# Nanobody mutations against an archaeal uridylate kinase

Target, uridylate kinase from Archaea: MLSRYVISLGGSLLSPREGLLEYLEEFRDLLLNELEEERQFFIVTGGGELARKYMDFSRGAGASQYHLDLIGIEATRMNALLLSSYFGEFSNGEPFRTVEEAALYGELYPVVVGGGTVPGHSTDAVSALVAERVGAELFVNLTAVDGVYDRDPRKHEDARLLEKISTEELLRLTVSGGFSAGTHMVIDPLAAVILHRSGIKCAVANGSKLDNLKSILRGEEFAGTLILPSGGCR

Starting nanobody: QLQLVESGGGLVQAGGSLRLSCTASGSTYNTGWFRQGPGKEREFVAYIDSYGGGTYYADSVKGRFTISRDNAKNTLYLQMNSLKSEDTAVYYCAAVVGFADDPELVWGKGTRVTVSS

Computed backbone of the complex, before any changes:
Amino acid sequence: MLSRYVISLGGSLLSPREGLLEYLEEFRDLLLNELEEERQFFIVTGGGELARKYMDFSRGAGASQYHLDLIGIEATRMNALLLSSYFGEFSNGEPFRTVEEAALYGELYPVVVGGGTVPGHSTDAVSALVAERVGAELFVNLTAVDGVYDRDPRKHEDARLLEKISTEELLRLTVSGGFSAGTHMVIDPLAAVILHRSGIKCAVANGSKLDNLKSILRGEEFAGTLILPSGGCR
Amino acid sequence: QLQLVESGGGLVQAGGSLRLSCTASGSTYNTGWFRQGPGKEREFVAYIDSYGGGTYYADSVKGRFTISRDNAKNTLYLQMNSLKSEDTAVYYCAAVVGFADDPELVWGKGTRVTVSS
């Protein structure tokens, strides 16, 4: 029986930097080693700092949110192309453009790569939709932070990492940042709703430490947040 | 830039109905209703995805509440039936904006719903 995993790879982890080549080689090698019989990976890349910078310049010109989303999609797809080049024949060359296309590529490749799809869908939402569509065993969100906190760790030094929560608790946390505009979310409400309704187990971890990903894929303890379906455990 | 204004809140007896509206200053794609009851944290109520994802409801309101939208009027609705005292809250309209790994929520100012027993 094929075990399917969806990885939302935060775009900051793909930003040009010293050591990125070594990171991508390690990421590739980790996943290829996990392609033991009956494993398949779907990877959705974020836009990262480049997307934010270009969006900021466009916002300064008065661009609509729709136009900003289009810029973000292009950045995520560029990162997906970069990543697919490391997987070679194991992956689709052209990033998928839709959730259905990701599922179709899943019939051909052990590693399926894509980015954003349509305006209004974050790459986490795309990842959650892919996970639901292909019946993924696990959704892994690799971010620049260590996991899900009880409050925004960029703004609060006393934020506490939550090691285990339900998908219902995740939904509450996506809005608990309160009433101020611009609250950063680890996983946006659409992604959280999809994960909750589909009953998909999630892990959120800092993706700069690939030992975390290795532990997650092996069902071992890891540094981060484990998110369990509400109907199954709580 | 994007602004959301809720209306339609008020006092209603248990078992009654109420319809909330949220008018946006521009087009929105992923919008929903959230609420905050007295002494409680803000919680998810309902969400609508403009790109074929459909509608989603919290378990506590499923079957009683219906979310819908009128794109021509940039207006989101929440039809609330069979109201319970537990539904007493300030109801907020929200839209997800931004992209990639840094989405943001834009909130309305809220509209109060009080369900009397």

All structures and binding outcomes here are predictions scored by a computer model, not measurements.

## Asn30→Lys, Gly98→Glu, Ala100→Tyr

The mutant with Asn30→Lys, Gly98→Glu and Ala100→Tyr scores below the start and is set aside. Originally, binder Asn30 hydrogen-bonds to the backbone of target Gly120, while binder Gly98 and Ala100 only graze the target. The model cannot place the mutant reliably, so its contacts are unknown. The larger side chains may lack room.

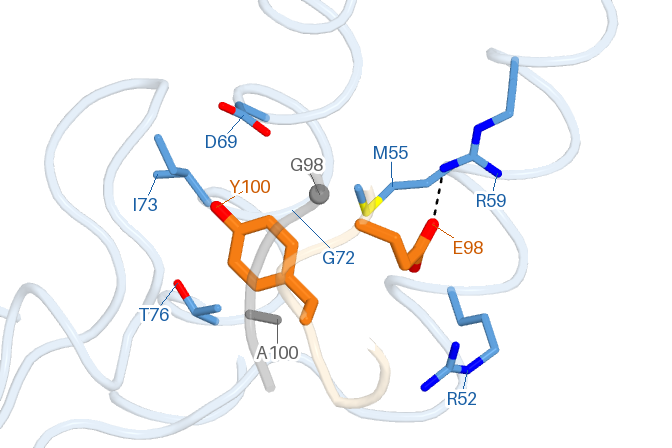
Ala100→Tyr and Gly98→Glu near target Arg52, Asp69 and Ile73, with old side chains gray, new ones orange and target residues blue. Here and below, any dashes link polar atoms that lie close in one sampled model; the description keeps to bonds found in a majority of the models.

## Gly54→Glu, Phe99→Ala, Pro103→Ile

Together, Gly54→Glu, Phe99→Ala and Pro103→Ile give a predicted gain and are carried forward. Glu54 forms a salt bridge with target Arg197, where glycine had no lasting contact. Ala99 retains the ring's packing against target Asp69 and Ile73, but not Gly72 and His121. Position 103 trades target Met185 and Asp188 for Ser122.

Binder Gly98 and Ala100 also gain backbone-to-backbone hydrogen bonds with target Gly120 and His121, although binder Asp101 loses its salt bridge to target Arg52. Removing a bulky ring and a rigid proline may let the main chains pair, but no single mutation can be credited.

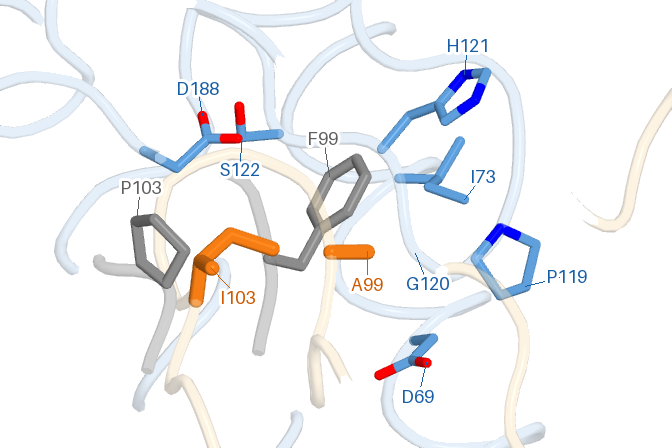
Phe99→Ala and Pro103→Ile with target Asp69, Ile73, Ser122 and Asp188.

## Thr31→Met

Thr31→Met is predicted to be beneficial and is kept. Neither side chain touches the target consistently, so direct contacts do not explain the result. The effect may be indirect: nearby binder Tyr29 now hydrogen-bonds to target Asp69 and rests against it and Gly120.

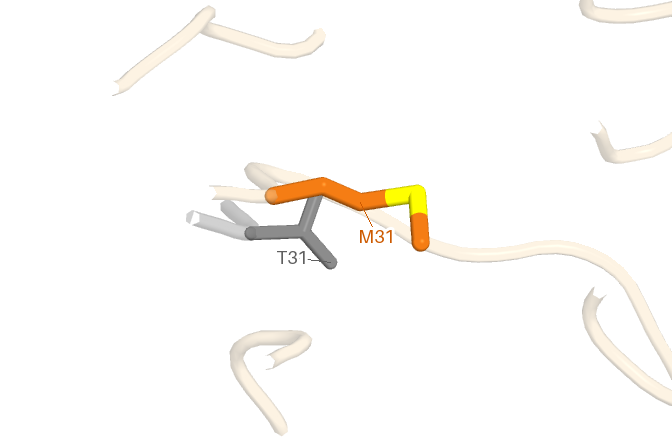
Thr31→Met, with no target residue near enough to draw.

## Ser50→Trp, Val97→Ile

With Ser50→Trp and Val97→Ile, the mutant scores above the best design so far and replaces it. Serine had no steady partner, whereas Trp50 lies against target Pro119 and hydrogen-bonds to its backbone. Tryptophan suits such a site, offering a flat face for the proline ring and an NH for a carbonyl.

Position 97 loses its contact with target Gln65. Elsewhere, binder Tyr56 reaches target Ile194, and binder Asp102 forms a salt bridge with target Arg52. Either mutation could contribute.

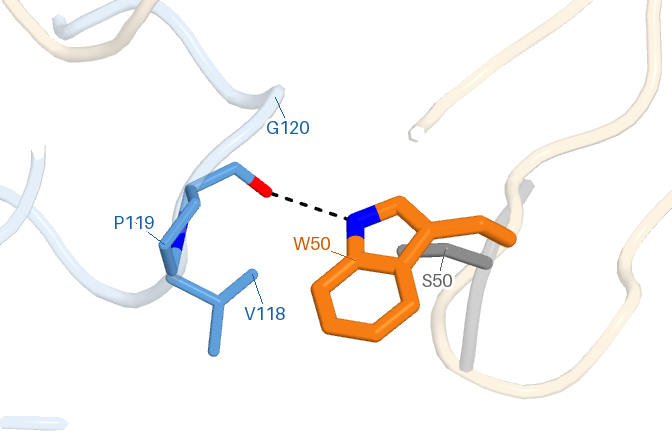
Ser50→Trp beside target Val118, Pro119 and Gly120.

## Asn30→Ser, Tyr56→Lys

Asn30→Ser with Tyr56→Lys brings a large predicted loss, and both are dropped. Before the change, Asn30 bonds to the backbone of target Gly120, and Tyr56 covers target Leu190, Val193, Ile194 and Arg197. No dependable complex emerges for the mutant. Lysine is plausibly a poor match for a hydrophobic patch edged by arginine, and serine may be too short to keep the bond.

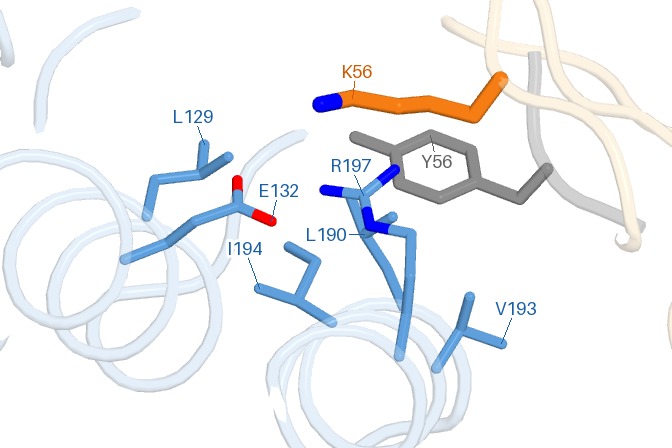
Tyr56→Lys with target Leu190, Val193, Ile194 and Arg197.

## Trp50→Pro

Trp50→Pro is far inferior by the score, so tryptophan stays. Proline keeps neither the packing nor the hydrogen bond with target Pro119, and binder Tyr29 lets go of target Asp69. Binder Tyr51 picks up a bond to the Pro119 backbone, apparently too little to replace the indole.

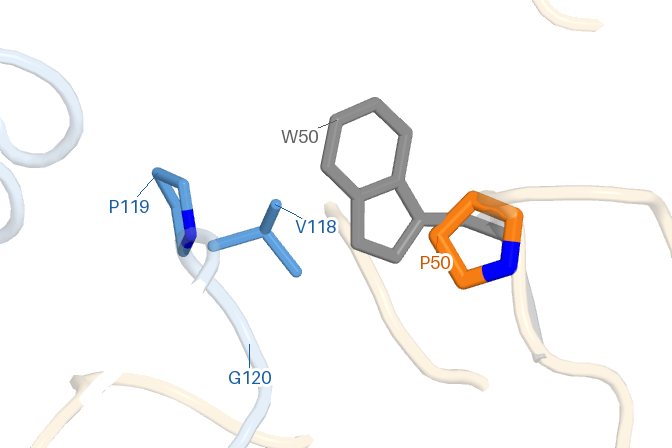
Trp50→Pro beside target Val118, Pro119 and Gly120.

## Ile97→Gln, Ala100→Lys

The pair Ile97→Gln and Ala100→Lys is predicted to be strongly deleterious and is discarded. Position 97 has no stable contact in either form. Ala100 pairs its backbone with target His121 and Thr123, while Lys100 instead makes a salt bridge with target Asp124. The binder shifts, and its Trp50 leaves target Pro119. The new charge pair seems a poor exchange for the original seating.

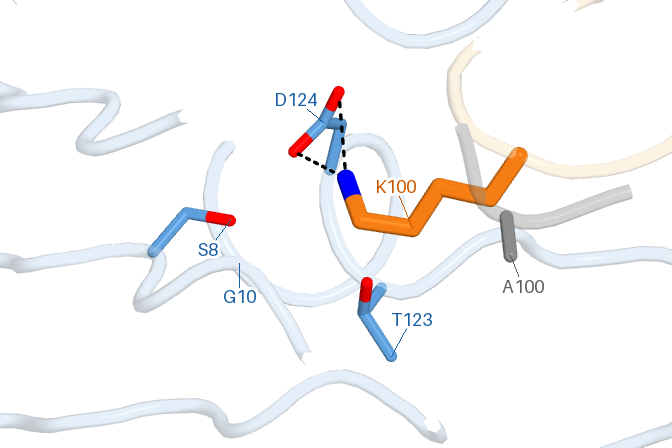
Ala100→Lys near target Thr123 and Asp124, with the old binder laid onto the new pose.

## Tyr29→Ser, Tyr51→Asp, Glu54→Tyr

A large predicted loss follows Tyr29→Ser, Tyr51→Asp and Glu54→Tyr, and none is kept. Ser29 still hydrogen-bonds to target Asp69 but lacks the ring's packing against target Tyr66, Asp69, Pro119 and Gly120. Asp51 gives up target Val118, and Tyr54 merely brushes target Arg197, with no charge to pair with it. Any of these losses could matter.

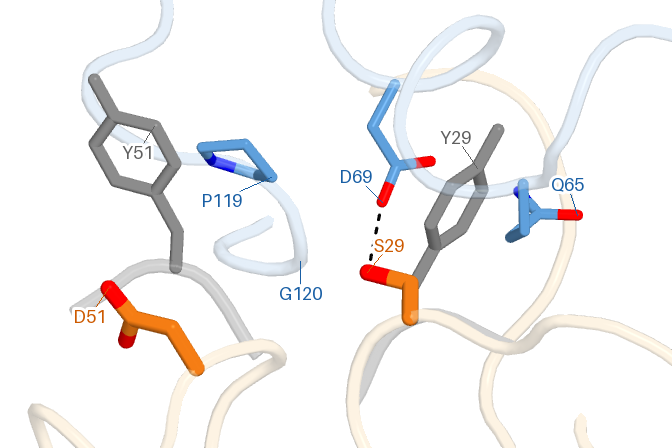
Tyr29→Ser and Tyr51→Asp with target Asp69, Pro119 and Gly120, the old binder overlaid on the new pose.

## Tyr47→Thr

Tyr47→Thr scores far below the best design so far and is not adopted. Tyrosine sits against target Leu190, whereas threonine only skims target Val193. Binder Tyr56 also loses target Leu190 and Ile194, suggesting that a small polar residue here unsettles the neighbouring hydrophobic packing.

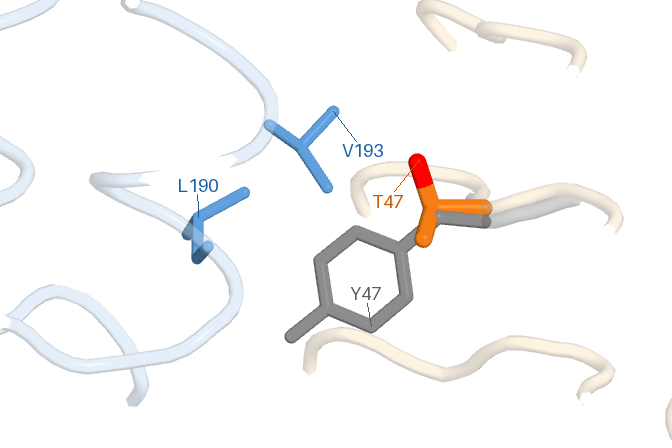
Tyr47→Thr with target Leu190 and Val193.

## Tyr51→Gly

Tyr51→Gly gives a predicted loss, so tyrosine remains. Removing the ring ends the contact with target Val118. Binder Asp49 also loses target His121, and binder Trp50 loses its bond to target Pro119. Glycine's flexibility may loosen this whole stretch of the binder.

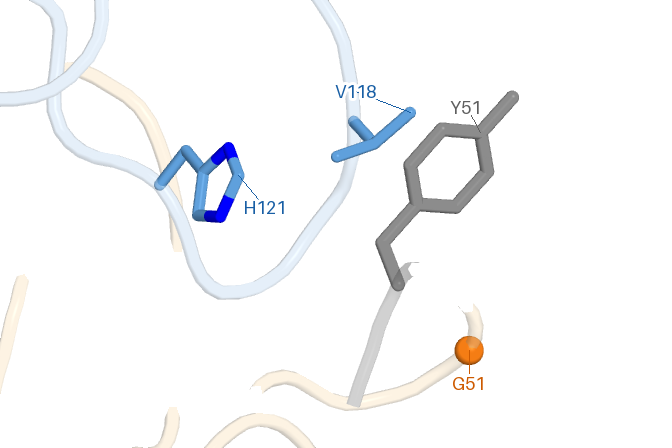
Tyr51→Gly with target Val118 and His121.

## Tyr29→Phe, Tyr56→Trp, Asp101→Gly

Combining Tyr29→Phe, Tyr56→Trp and Asp101→Gly is far inferior by the score, and the design stays as it is. The mutant's placement is too uncertain to read contacts from. Chemically, Phe29 lacks the hydroxyl that probably bonds to target Asp69, and Trp56 brings more bulk to the helix around target Val193. Gly101 removes an aspartate that nestles against target Gly46 and Gly47 and bonds to the backbone of Gly47 and Gly48.

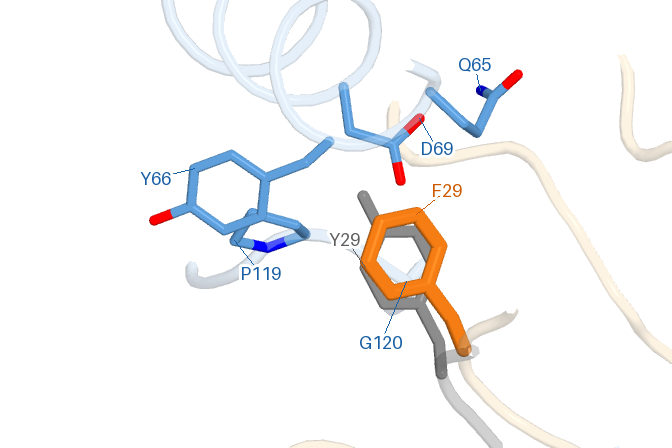
Tyr29→Phe with target Tyr66, Asp69, Pro119 and Gly120.

## Trp50→Gly

Trp50→Gly is predicted to be strongly deleterious and is dropped. Like proline, glycine loses the packing and hydrogen bond with target Pro119, although binder Tyr51 moves against that residue. A rigid and a flexible replacement fare alike, which points to the missing indole as the likely cause.

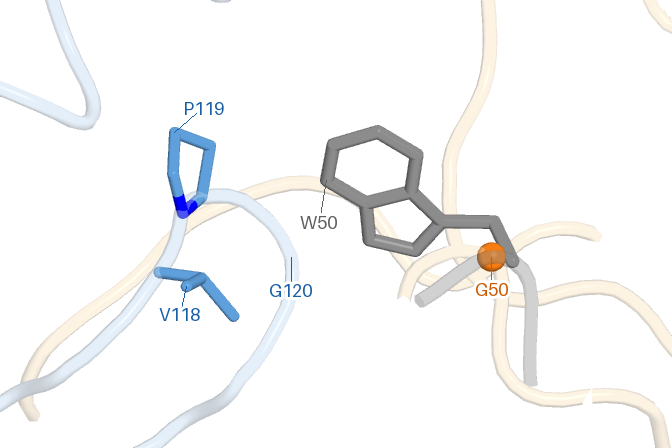
Trp50→Gly beside target Val118, Pro119 and Gly120.

## Tyr56→His, Gly98→Tyr

The mutant carrying Tyr56→His and Gly98→Tyr scores far below the best design so far and goes no further. The model finds no convincing arrangement for it. Histidine offers less hydrophobic surface to the patch around target Leu190, and a ring at 98 may obstruct the close approach behind glycine's backbone bond to target Gly120.

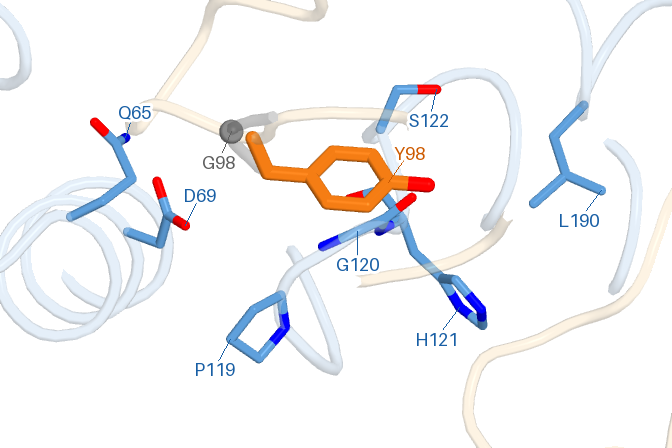
Gly98→Tyr near target Asp69, Gly120 and His121, with the mutant laid onto the earlier pose.

## Tyr47→Phe, Gly98→Arg

Tyr47→Phe and Gly98→Arg produce a large predicted loss, and neither is retained. Phe47 preserves the packing against target Leu190. Arg98 loses the backbone bond to target Gly120 and makes only glancing contact with target Met55, Arg59, Gln65 and Asp69, while binder Trp50 parts from target Pro119. Position 98 is the likelier cause, though it is not tested alone.

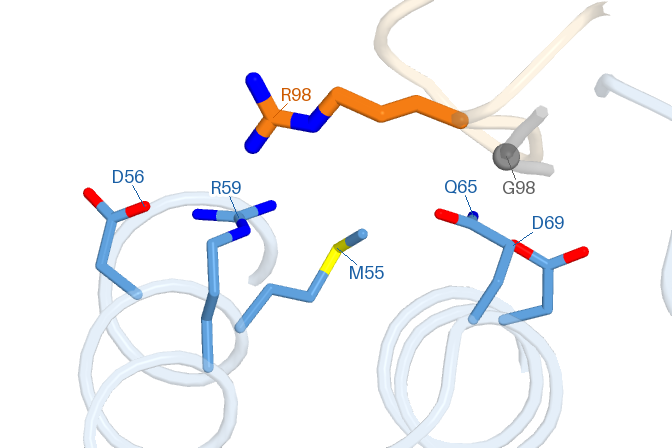
Gly98→Arg with target Met55, Arg59, Gln65 and Asp69.

## Tyr29→Gln, Ile97→Leu, Ala100→Gly

By the score, the mutant with Tyr29→Gln, Ile97→Leu and Ala100→Gly is far inferior, and it is set aside. Of tyrosine's partners, Gln29 keeps only target Gly120. Leu97 gains target Gln65, while Gly100 holds target Thr123 but loses the backbone bond to His121. Binder Trp50 again leaves target Pro119, so a looser fit along this target loop may be responsible.

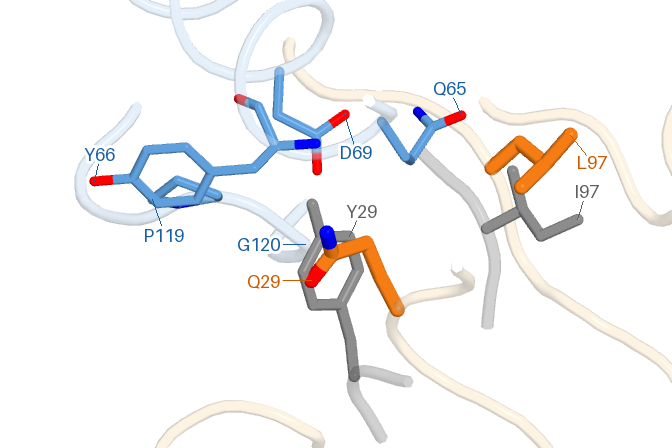
Tyr29→Gln and Ile97→Leu with target Gln65, Asp69 and Gly120.

## Tyr47→Val, Gly52→Ser, Asp102→Phe

Tyr47→Val, Gly52→Ser and Asp102→Phe yield a predicted gain, and all are kept. Phe102 exchanges a salt bridge with target Arg52 for packing against target Ala51, Arg52 and Met55, whose aliphatic portions suit a ring. Position 52 of the binder still has no steady contact. Val47 only lightly touches target Leu190 and Val193. Elsewhere, binder Phe34 reaches target Pro189, and binder Asp59 hydrogen-bonds to target His196.

Valine resembles threonine in shape, yet threonine at 47 brings a large predicted loss. Valine's nonpolar character may be better tolerated, or the accompanying mutations may offset a cost.

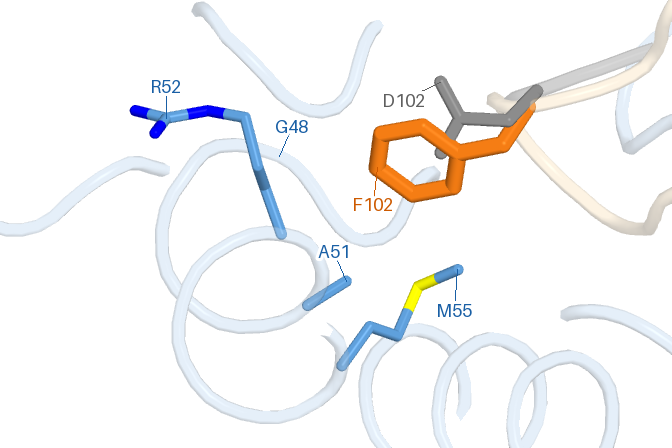
Asp102→Phe with target Gly48, Ala51, Arg52 and Met55.

## The final design

This last mutant is the overall best, scoring far above the start with a confidently predicted interface. It carries Thr31→Met, Tyr47→Val, Ser50→Trp, Gly52→Ser, Gly54→Glu, Val97→Ile, Phe99→Ala, Asp102→Phe and Pro103→Ile.

Final nanobody: QLQLVESGGGLVQAGGSLRLSCTASGSTYNMGWFRQGPGKEREFVAVIDWYSGETYYADSVKGRFTISRDNAKNTLYLQMNSLKSEDTAVYYCAAVIGAADFIELVWGKGTRVTVSS

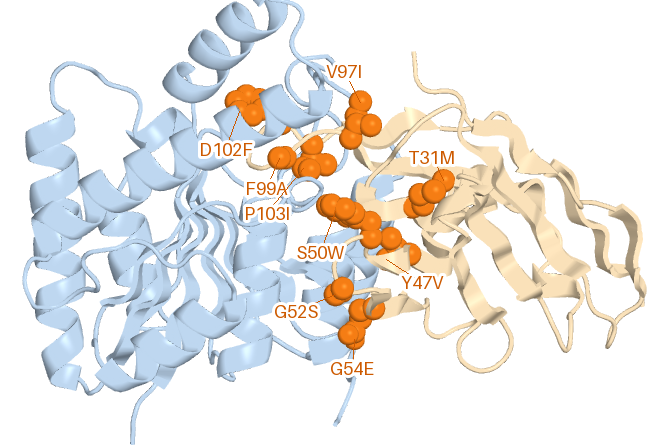
The final complex, with the target pale blue, the binder pale orange and side chains that differ from the start as orange spheres.

## What this target wants from a binder

The predictions favor a close fit to the target's Val118 to Thr123 segment. Single mutations support aromatic residues at binder positions 50 and 51, against target Pro119 and Val118. Combined mutations suggest keeping binder Gly98, Ala99 and Ala100 small so that the backbones can pair, and retaining Tyr29 to span target Asp69 and Gly120. Binder Met31 appears to help indirectly.

Around this core, the favored design sets binder Tyr56 on the target's hydrophobic Leu190 to Ile194 surface, Glu54 opposite target Arg197, Asp101 at the backbone of target Gly47 and Gly48, and Phe102 against target Met55. None of these is tested alone.

The predictions argue against threonine at binder position 47 and against removing the rings at 50 or 51. With less certainty, they disfavor bulky residues at 98 or 100 and replacements for Tyr29 or Tyr56.